The target is a response regulator from Kiloniella.

Target sequence: MADILLAEDDDNLRYYLCRALERAGHNVISASNGQEAEETLSFHRFDLVLTDVVMPEKGGLELARIARYHQPEIKIMFITGFSGILMEEKDPSFKSDIVLSKPFHLRDLIDEVNKVVL

Starting binder: MEEIFRALYALIDKVEKALSLTPPGDHETAALFRWTIKSLRGLIAALKKARAMRPGGKRARLVRLIGRQTEKYRSHIKDVVAEAEEERRRRQ

Co-folded model of the target and the binder:
């Protein structure tokens, strides 16, 4: 069981992933944009931030920096779509974090999350 | 390029049909299918933008990336539609 911050701006994907993580036994607080996610980090501690790379307000890379400022040992996983694939080649910070590319099967997501939070 | 457009529109039609067959109470499956349709429409928009670009290496690379994403979605859609059909059969 882990405390997870899920930052994803698409309402449908956010709901879908939140439900899957909860069924896997994790506690999830979700955020629909980087601003909301940053505010949530101010009030709660997490084991993992699971974030889309491209989001309104603050993107996933900036959110990761903010999360590590609050919790230096926090784990970060990125979810990337087409736009994020184009960005990922230019930013070496992806090398130190786990990246999952859309589309993905839930089993792959849950497996990667469990590996990080065991 | 025209093949990728045709593939994307065909995939959207397939997922829209699957969504229409999704039981009203199966909100998770519906959310997955709605997100998938939105994602495919995003690839169509990206391909239209690529079509408007000057021919060259940048355009060709973008078209290839979109094609690769389209094939990833084709495979994923095949799997999740089949899973949704099987789940419906088990509940009958």
């Amino acid at each position: 069981m882990a405390d997870i911050l899920l930052a994803e701006d698409d309402d449908n994907l956010r709901y879908y992933l939140c439900r899957a993580l909860e069924r896997a036994g994790h506690n999830v607080i979700s955020a629909s944009n980087g601003q909301e996610a940053e505010e949530t980090l101010s009030f709660h501690r997490f084991d993992l931030v699971l974030t889309d790379v491209v989001m309104p307000e603050k993107g996933g890379l900036e959110l990761a920096r903010i999360a590590r400022y609050h919790q230096p040992e926090i784990k970060i996983m990125f979810i990337t779509g087409f736009s994020g694939i184009l960005m990922e080649e230019k930013d070496p910070s992806f090398k130190s974090d786990i990246v999952l590319s859309k589309p993905f099967h839930l089993r792959d997501l849950i497996d990667e999350v469990n590996k990080v939070v065991l | 390029m025209e093949e990728i457009f045709r593939a994307l529109y065909a995939l959207i039609d397939k997922v829209e049909k699957a969504l229409s067959l999704t039981p009203p109470g199966d909100h998770e499956t519906a959310a997955l299918f709605r997100w998938t349709i939105k994602s495919l429409r995003g690839l169509i928009a990206a391909l239209k933008k690529a079509r408007a670009m000057r021919p060259g290496g940048k355009r060709a690379r973008l078209v290839r990336l979109i094609g690769r994403q389209t094939e990833k979605y084709r495979s994923h859609i095949k799997d999740v539609v089949a899973e949704a059909e099987e789940e419906r059969r088990r509940r009958q």

All structures and binding outcomes here are computed predictions, not experimental measurements.

The first trial makes K72D/D79E in the binder's third helix, and the predicted complex appears far less stable than with the starting design. Originally, Lys72 rests against the target's Pro103, while Asp79 packs against and hydrogen-bonds to its His105. The variant cannot be placed reliably on the target, so there are no new contacts to compare. Reversing one charge and lengthening another side chain may both disturb the fit to this loop. The starting design remains the current lead.

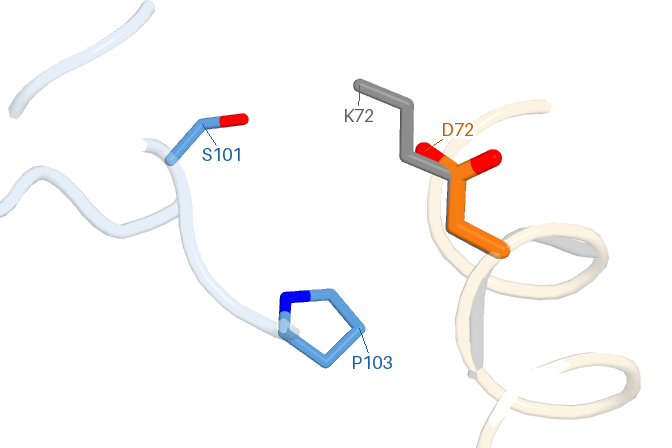
K72D laid onto the earlier design's pose, with the old side chain in gray, the new one in orange, and target residues Ser101 and Pro103 in blue. Dashes in these pictures mark polar contacts in a single prediction; only those that persist from model to model count as bonds in the text.

Once E28D/H76Y is introduced, the predicted interaction strengthens. In the second helix, Asp28 keeps the salt bridges that Glu28 makes to the target's Arg19 and Arg23, and adds a hydrogen bond to its Tyr15 and packing against its Tyr16. In the third helix, Tyr76 covers the target's Pro103 and His105, as histidine does, but also reaches Phe104. The larger ring plausibly suits this run of cyclic side chains, though either substitution could be responsible. The variant becomes the current lead.

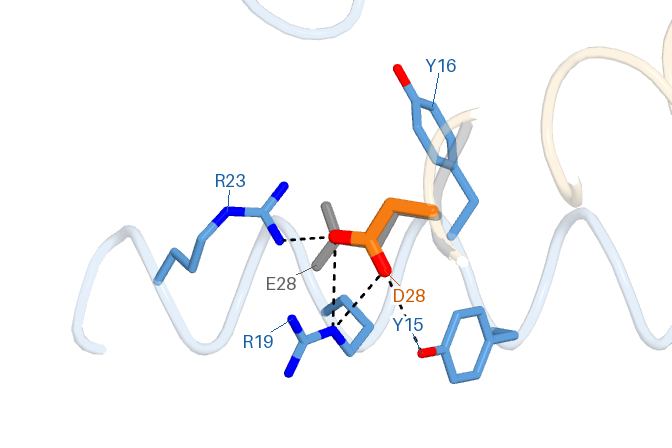
E28D with target residues Tyr15, Tyr16, Arg19 and Arg23.

For K17R/I66V, the predicted call is no real difference. Position 17, in the first helix, makes no lasting contact with the target as lysine or arginine. In the third helix, Val66 packs against the target's Phe82 just as Ile66 does, and the binder's Leu65 now joins in. A smaller hydrophobic side chain seems sufficient here. Neither substitution is kept.

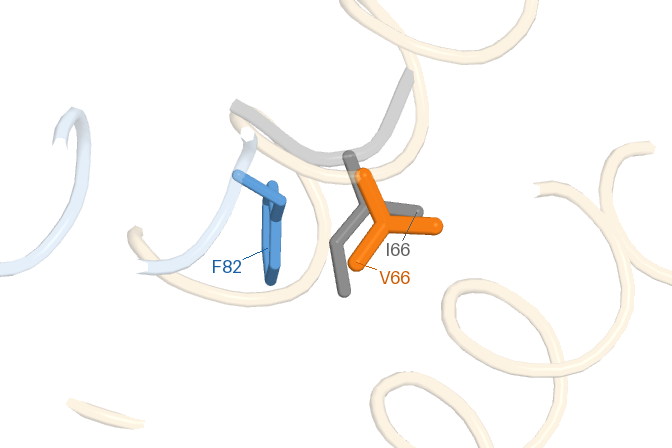
I66V with the target's Phe82.

The predicted affinity with I44V/I66V roughly equals that of the current lead. Position 44 is in the second helix, and neither isoleucine nor valine there engages the target steadily. Val66 and Leu65 again share the target's Phe82, supporting the idea that this aromatic patch tolerates small shifts in its nonpolar surroundings. The current lead stays.

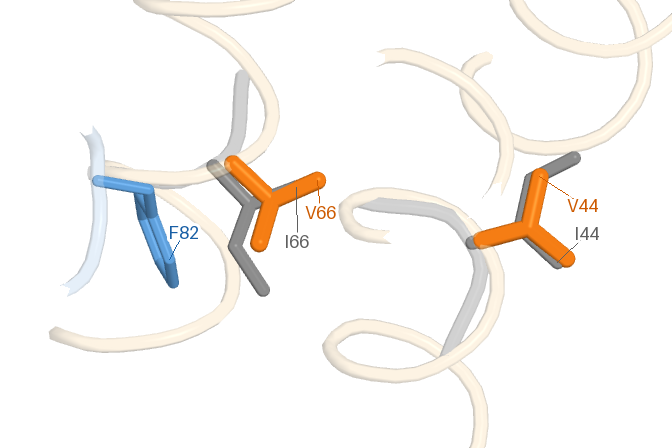
I66V and I44V, with the target's Phe82.

Relative to the current lead, W35I/I66V is predicted to bind worse. Trp35, in the second helix, spans the target's Asp10, Leu13, Lys102 and Pro103, linking the start of a helix to a loop far away in sequence. Ile35 touches Asn12, Leu13 and Tyr16 instead, giving up that loop, and the binder's Ala31 loses its contact with Asn12. Val66 still meets the target's Phe82 and has been tolerated twice, so losing the broad indole ring is the likely cause. The variant is dropped.

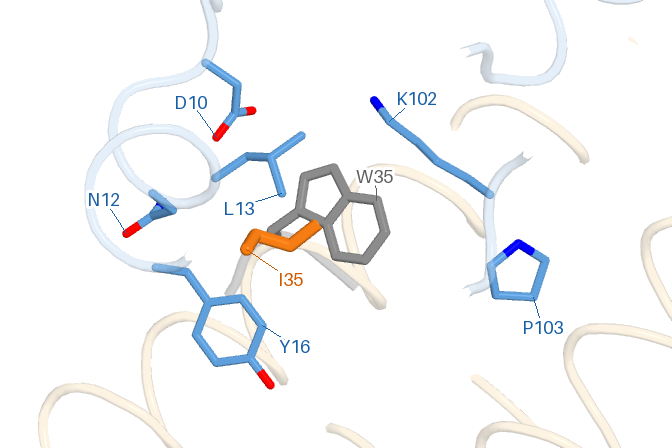
W35I with target residues Asp10, Asn12, Leu13, Tyr16, Lys102 and Pro103.

Carrying D28E/A60D, the modelled complex appears about as stable as with the current lead. Glu28 trades the hydrogen bond to the target's Tyr15 for packing and loses the Tyr16 contact, but both arginine salt bridges survive. Position 60, in the third helix, has no regular target contact before or after. Either acid seems to serve at position 28, which suggests that Tyr76 drove the earlier gain. The current lead is unchanged.

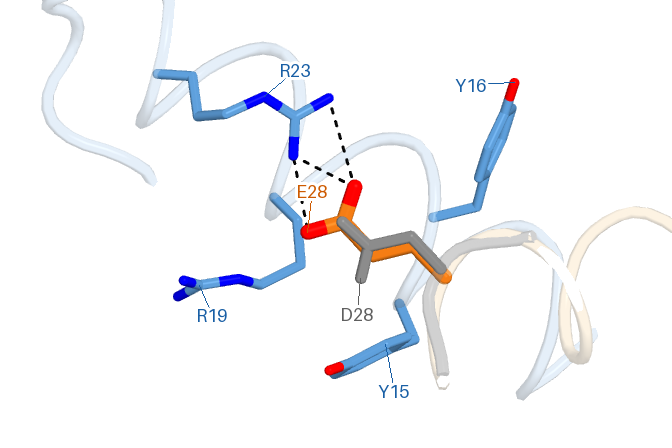
D28E with target residues Tyr15, Tyr16, Arg19 and Arg23.

With H27F/D28R in the second helix, the predicted interaction weakens. Phe27 lies against the target's Tyr15, much as His27 does. Arg28 still touches the target's Arg19 and Arg23, but the salt bridges and the hydrogen bond to Tyr15 are gone, and its positive charge sits close to that of Arg23. Exchanging attraction for repulsion is the most natural explanation, although the two substitutions are not tested apart. Both are discarded.

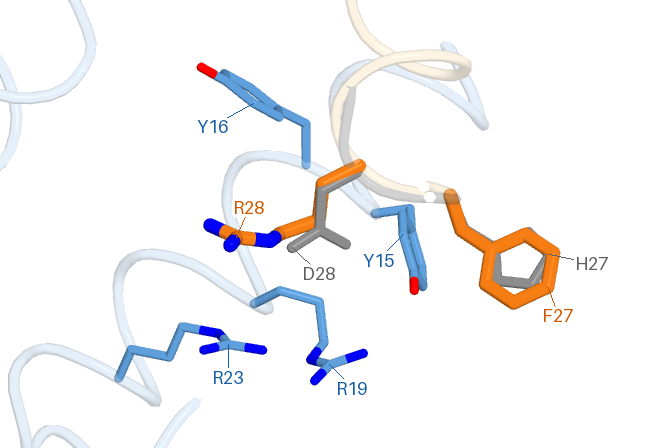
D28R and H27F, with target residues Tyr15, Tyr16, Arg19 and Arg23.

For L65I/Q69L in the third helix, the prediction is essentially a tie. Leu65 only grazes the target's Phe82, Leu86 and Glu89, whereas Ile65 settles against Phe82. Leu69 gives up the hydrogen bond from Gln69 to the target's Lys102 backbone and packs against Phe82 and Ile85, while the binder's Leu62 moves from Phe82 to Leu86. The new hydrophobic contacts may offset the lost polar one. The current lead holds.

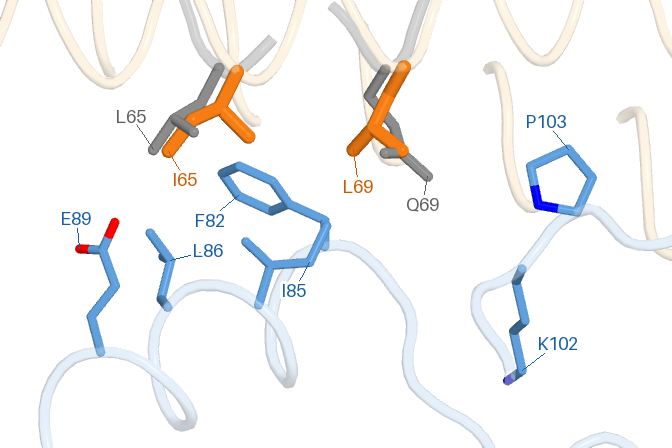
Q69L and L65I, with target residues Phe82, Ile85, Leu86, Glu89, Lys102 and Pro103.

The affinity predicted for E3W/T36I exceeds that of the current lead. Neither position 3, in the first helix, nor position 36, in the second, makes a steady target contact before or after, so the contacts do not explain the gain. Both new side chains are more hydrophobic and might help the binder's helices pack together, but that is conjecture. This variant becomes the current lead.

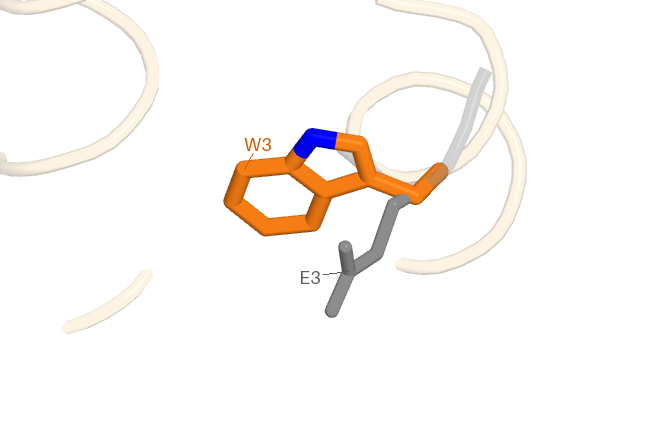
E3W, with no target residue near enough to be drawn.

Compared with the current lead, D28E/Y76F is expected to bind about the same. Glu28 again keeps its salt bridges while losing the hydrogen bond to the target's Tyr15. Phe76 cannot make the hydrogen bond that Tyr76 forms with the target's Phe104 backbone in the current lead, yet it still covers Pro103, Phe104 and His105. The ring therefore seems to matter more than the hydroxyl. The substitutions are not carried forward.

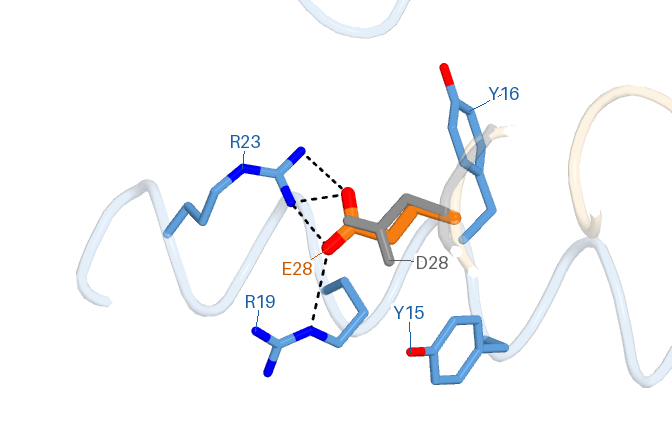
D28E with target residues Tyr15, Tyr16, Arg19 and Arg23.

Carrying L32R/D79E, the predicted complex appears much less stable than with the current lead. Arg32, in the second helix, keeps leucine's packing against the target's Tyr16 and adds a hydrogen bond to it. Glu79 retains both kinds of contact with the target's His105, though the binder's Trp35 loses touch with Asp10. These small shifts hardly explain so large a drop. Arginine may be unwelcome near the target's own arginines, and D79E has now appeared in two much weaker predictions, but neither substitution is isolated. The current lead stays.

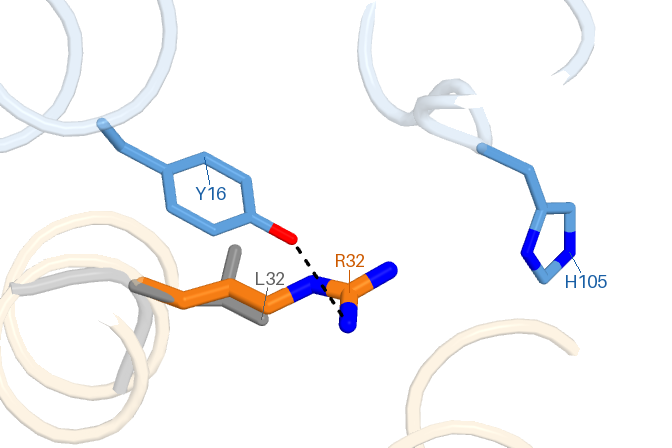
L32R, with target residues Tyr16 and His105.

Once Y73M/Y76M is introduced in the third helix, the predicted interaction weakens sharply. Met73 keeps tyrosine's contact with the target's Pro103, but Met76 reaches only that proline, losing Phe104 and His105 along with the backbone hydrogen bond. The binder's Asp79 also loses its hydrogen bond to His105. Flexible methionines are probably poor substitutes for flat rings against this loop, and the variant is set aside.

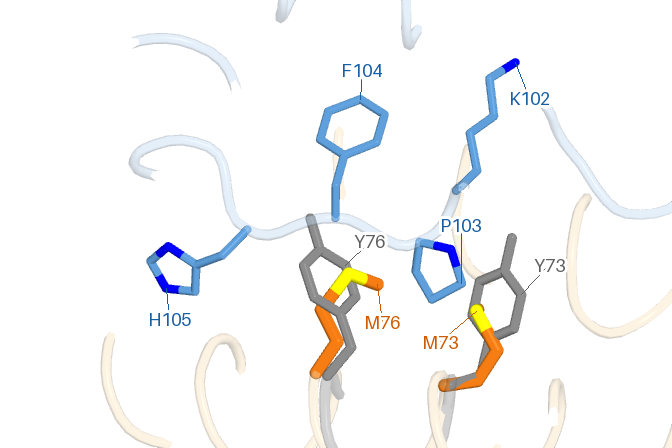
Y76M and Y73M, with target residues Lys102, Pro103, Phe104 and His105.

For H27L/A31N in the second helix, the computed call is little or no change. Leu27 takes over histidine's packing against the target's Tyr15. Where Ala31 simply touches the target's Asn12, Asn31 hydrogen-bonds to it and reaches Tyr15 too. Further hydrogen bonds link the binder's Lys38 and Lys72 to the target's Asn12 and Ser101, respectively, while Asp28 loses its bond to Tyr15. The extra bonds bring no net gain, perhaps because these polar groups are equally well served by water. The current lead is retained.

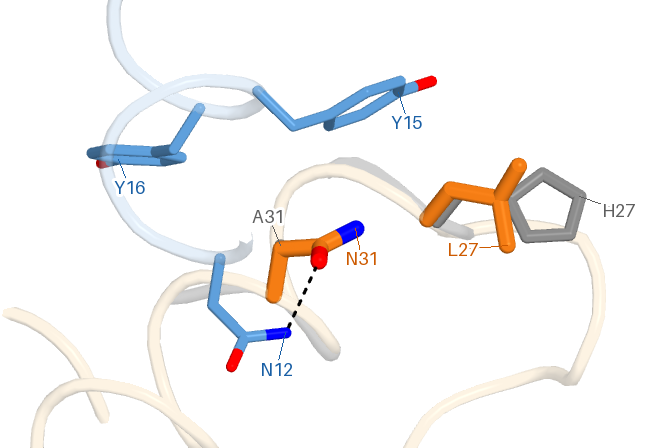
A31N and H27L, with target residues Asn12, Tyr15 and Tyr16.

The predicted affinity with Y73L/D79S trails that of the current lead by a wide margin. Leu73 keeps the contact with the target's Pro103 and adds Phe82, while the binder's Ile66 loses its hold on Phe82. Ser79 only brushes the target's His105, which Asp79 both packs against and hydrogen-bonds to. Losing that pairing, the ring at 73, or both could account for the drop. Neither substitution is kept.

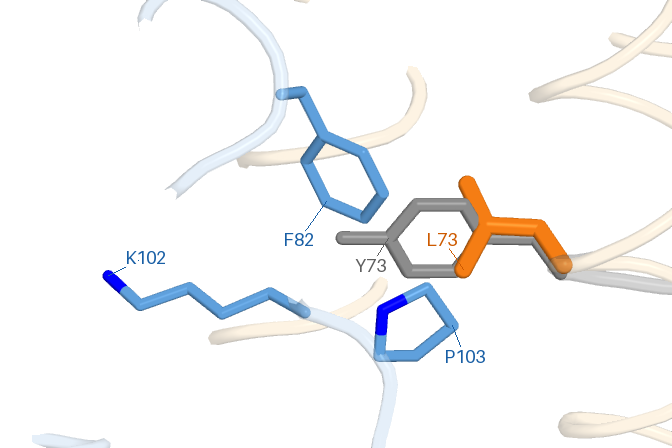
Y73L with target residues Phe82, Lys102 and Pro103.

Against the current lead, A31Y/Y73R is predicted to bind worse. Tyr31 extends alanine's contact with the target's Asn12 to Tyr15, but the binder's His27 and Asp28 lose their packing and hydrogen bond, respectively, with that tyrosine, suggesting crowding. Arg73 still touches the target's Pro103, though it offers no aromatic face for the proline to lie on. Either change could be the cause, and the current lead remains.

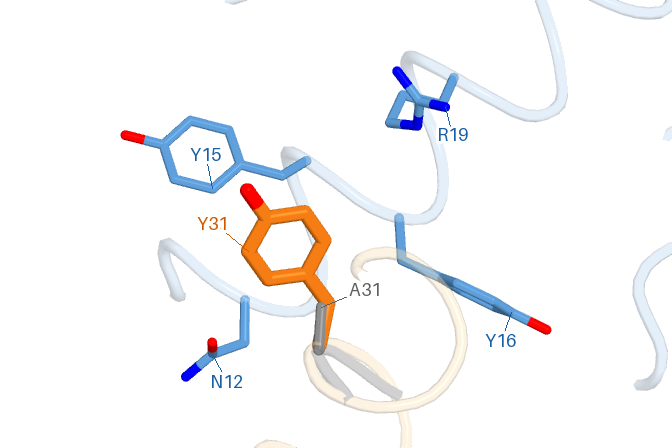
A31Y with target residues Asn12, Tyr15, Tyr16 and Arg19.

Carrying Y73K/Y76V, the modelled complex appears far less stable than with the current lead. Both tyrosines normally rest on the target's Pro103, with Tyr76 extending to Phe104 and His105. With lysine and valine in their place, no dependable binding arrangement emerges, so the new contacts are unknown. As with the methionine pair, removing both rings seems to undermine the grip on this loop. The variant is dropped.

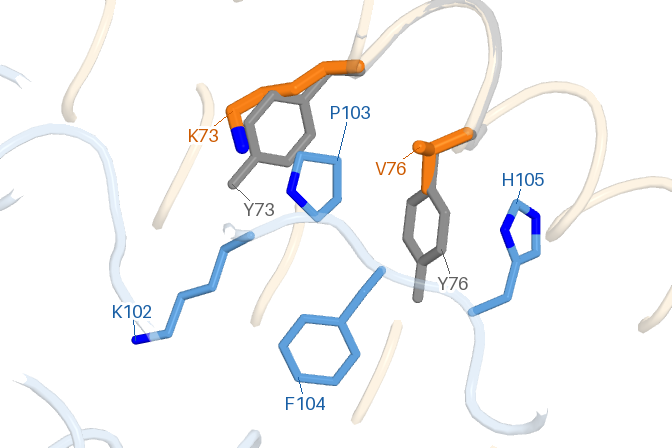
Y76V and Y73K laid onto the earlier design's pose, with target residues Lys102, Pro103, Phe104 and His105.

The best design overall carries E3W/E28D/T36I/H76Y. It has a confidently modelled interface and is predicted to bind far better than the starting design.

Final binder: MEWIFRALYALIDKVEKALSLTPPGDHDTAALFRWIIKSLRGLIAALKKARAMRPGGKRARLVRLIGRQTEKYRSYIKDVVAEAEEERRRRQ

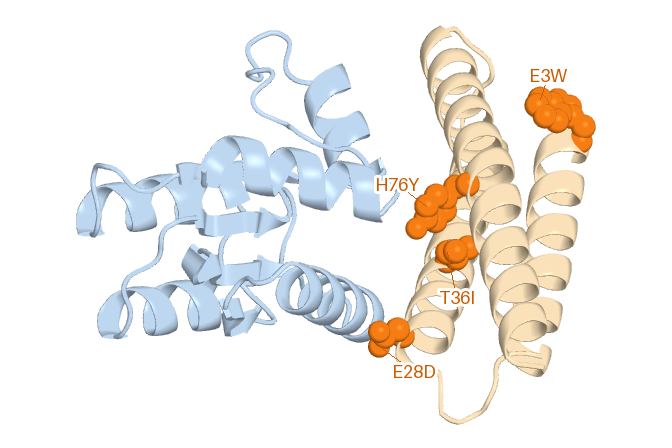
The final complex, with the target in pale blue, the binder in pale orange, and side chains that differ from the start as orange spheres.

The predictions favor a binder that covers the target's loop from Lys102 to His105 with aromatic rings. That means tryptophan at binder position 35, tyrosine at 73, and tyrosine or phenylalanine at 76, with aspartate at 79 to meet the target's His105. Every variant that replaces Tyr73 or Asp79 is predicted to be weaker, although each also carries a second substitution.

Along the target helix bearing Arg19 and Arg23, the predictions favor an acid of either length at binder position 28. Leucine at 32 suits the target's Tyr16, and Lys38, never varied, pairs with its Asp10. Around the target's Phe82, the hydrophobic side chains at binder positions 43, 62 and 66 complete the interface, and modest swaps at 65, 66 and 69 are tolerated. Trp3 and Ile36 are favored as a pair despite making no steady contact.

The predictions argue against removing the rings that face the loop or putting a positive charge at position 28. With less certainty, they also disfavor arginine at 32, a bulky ring at 31 and an acid at 72.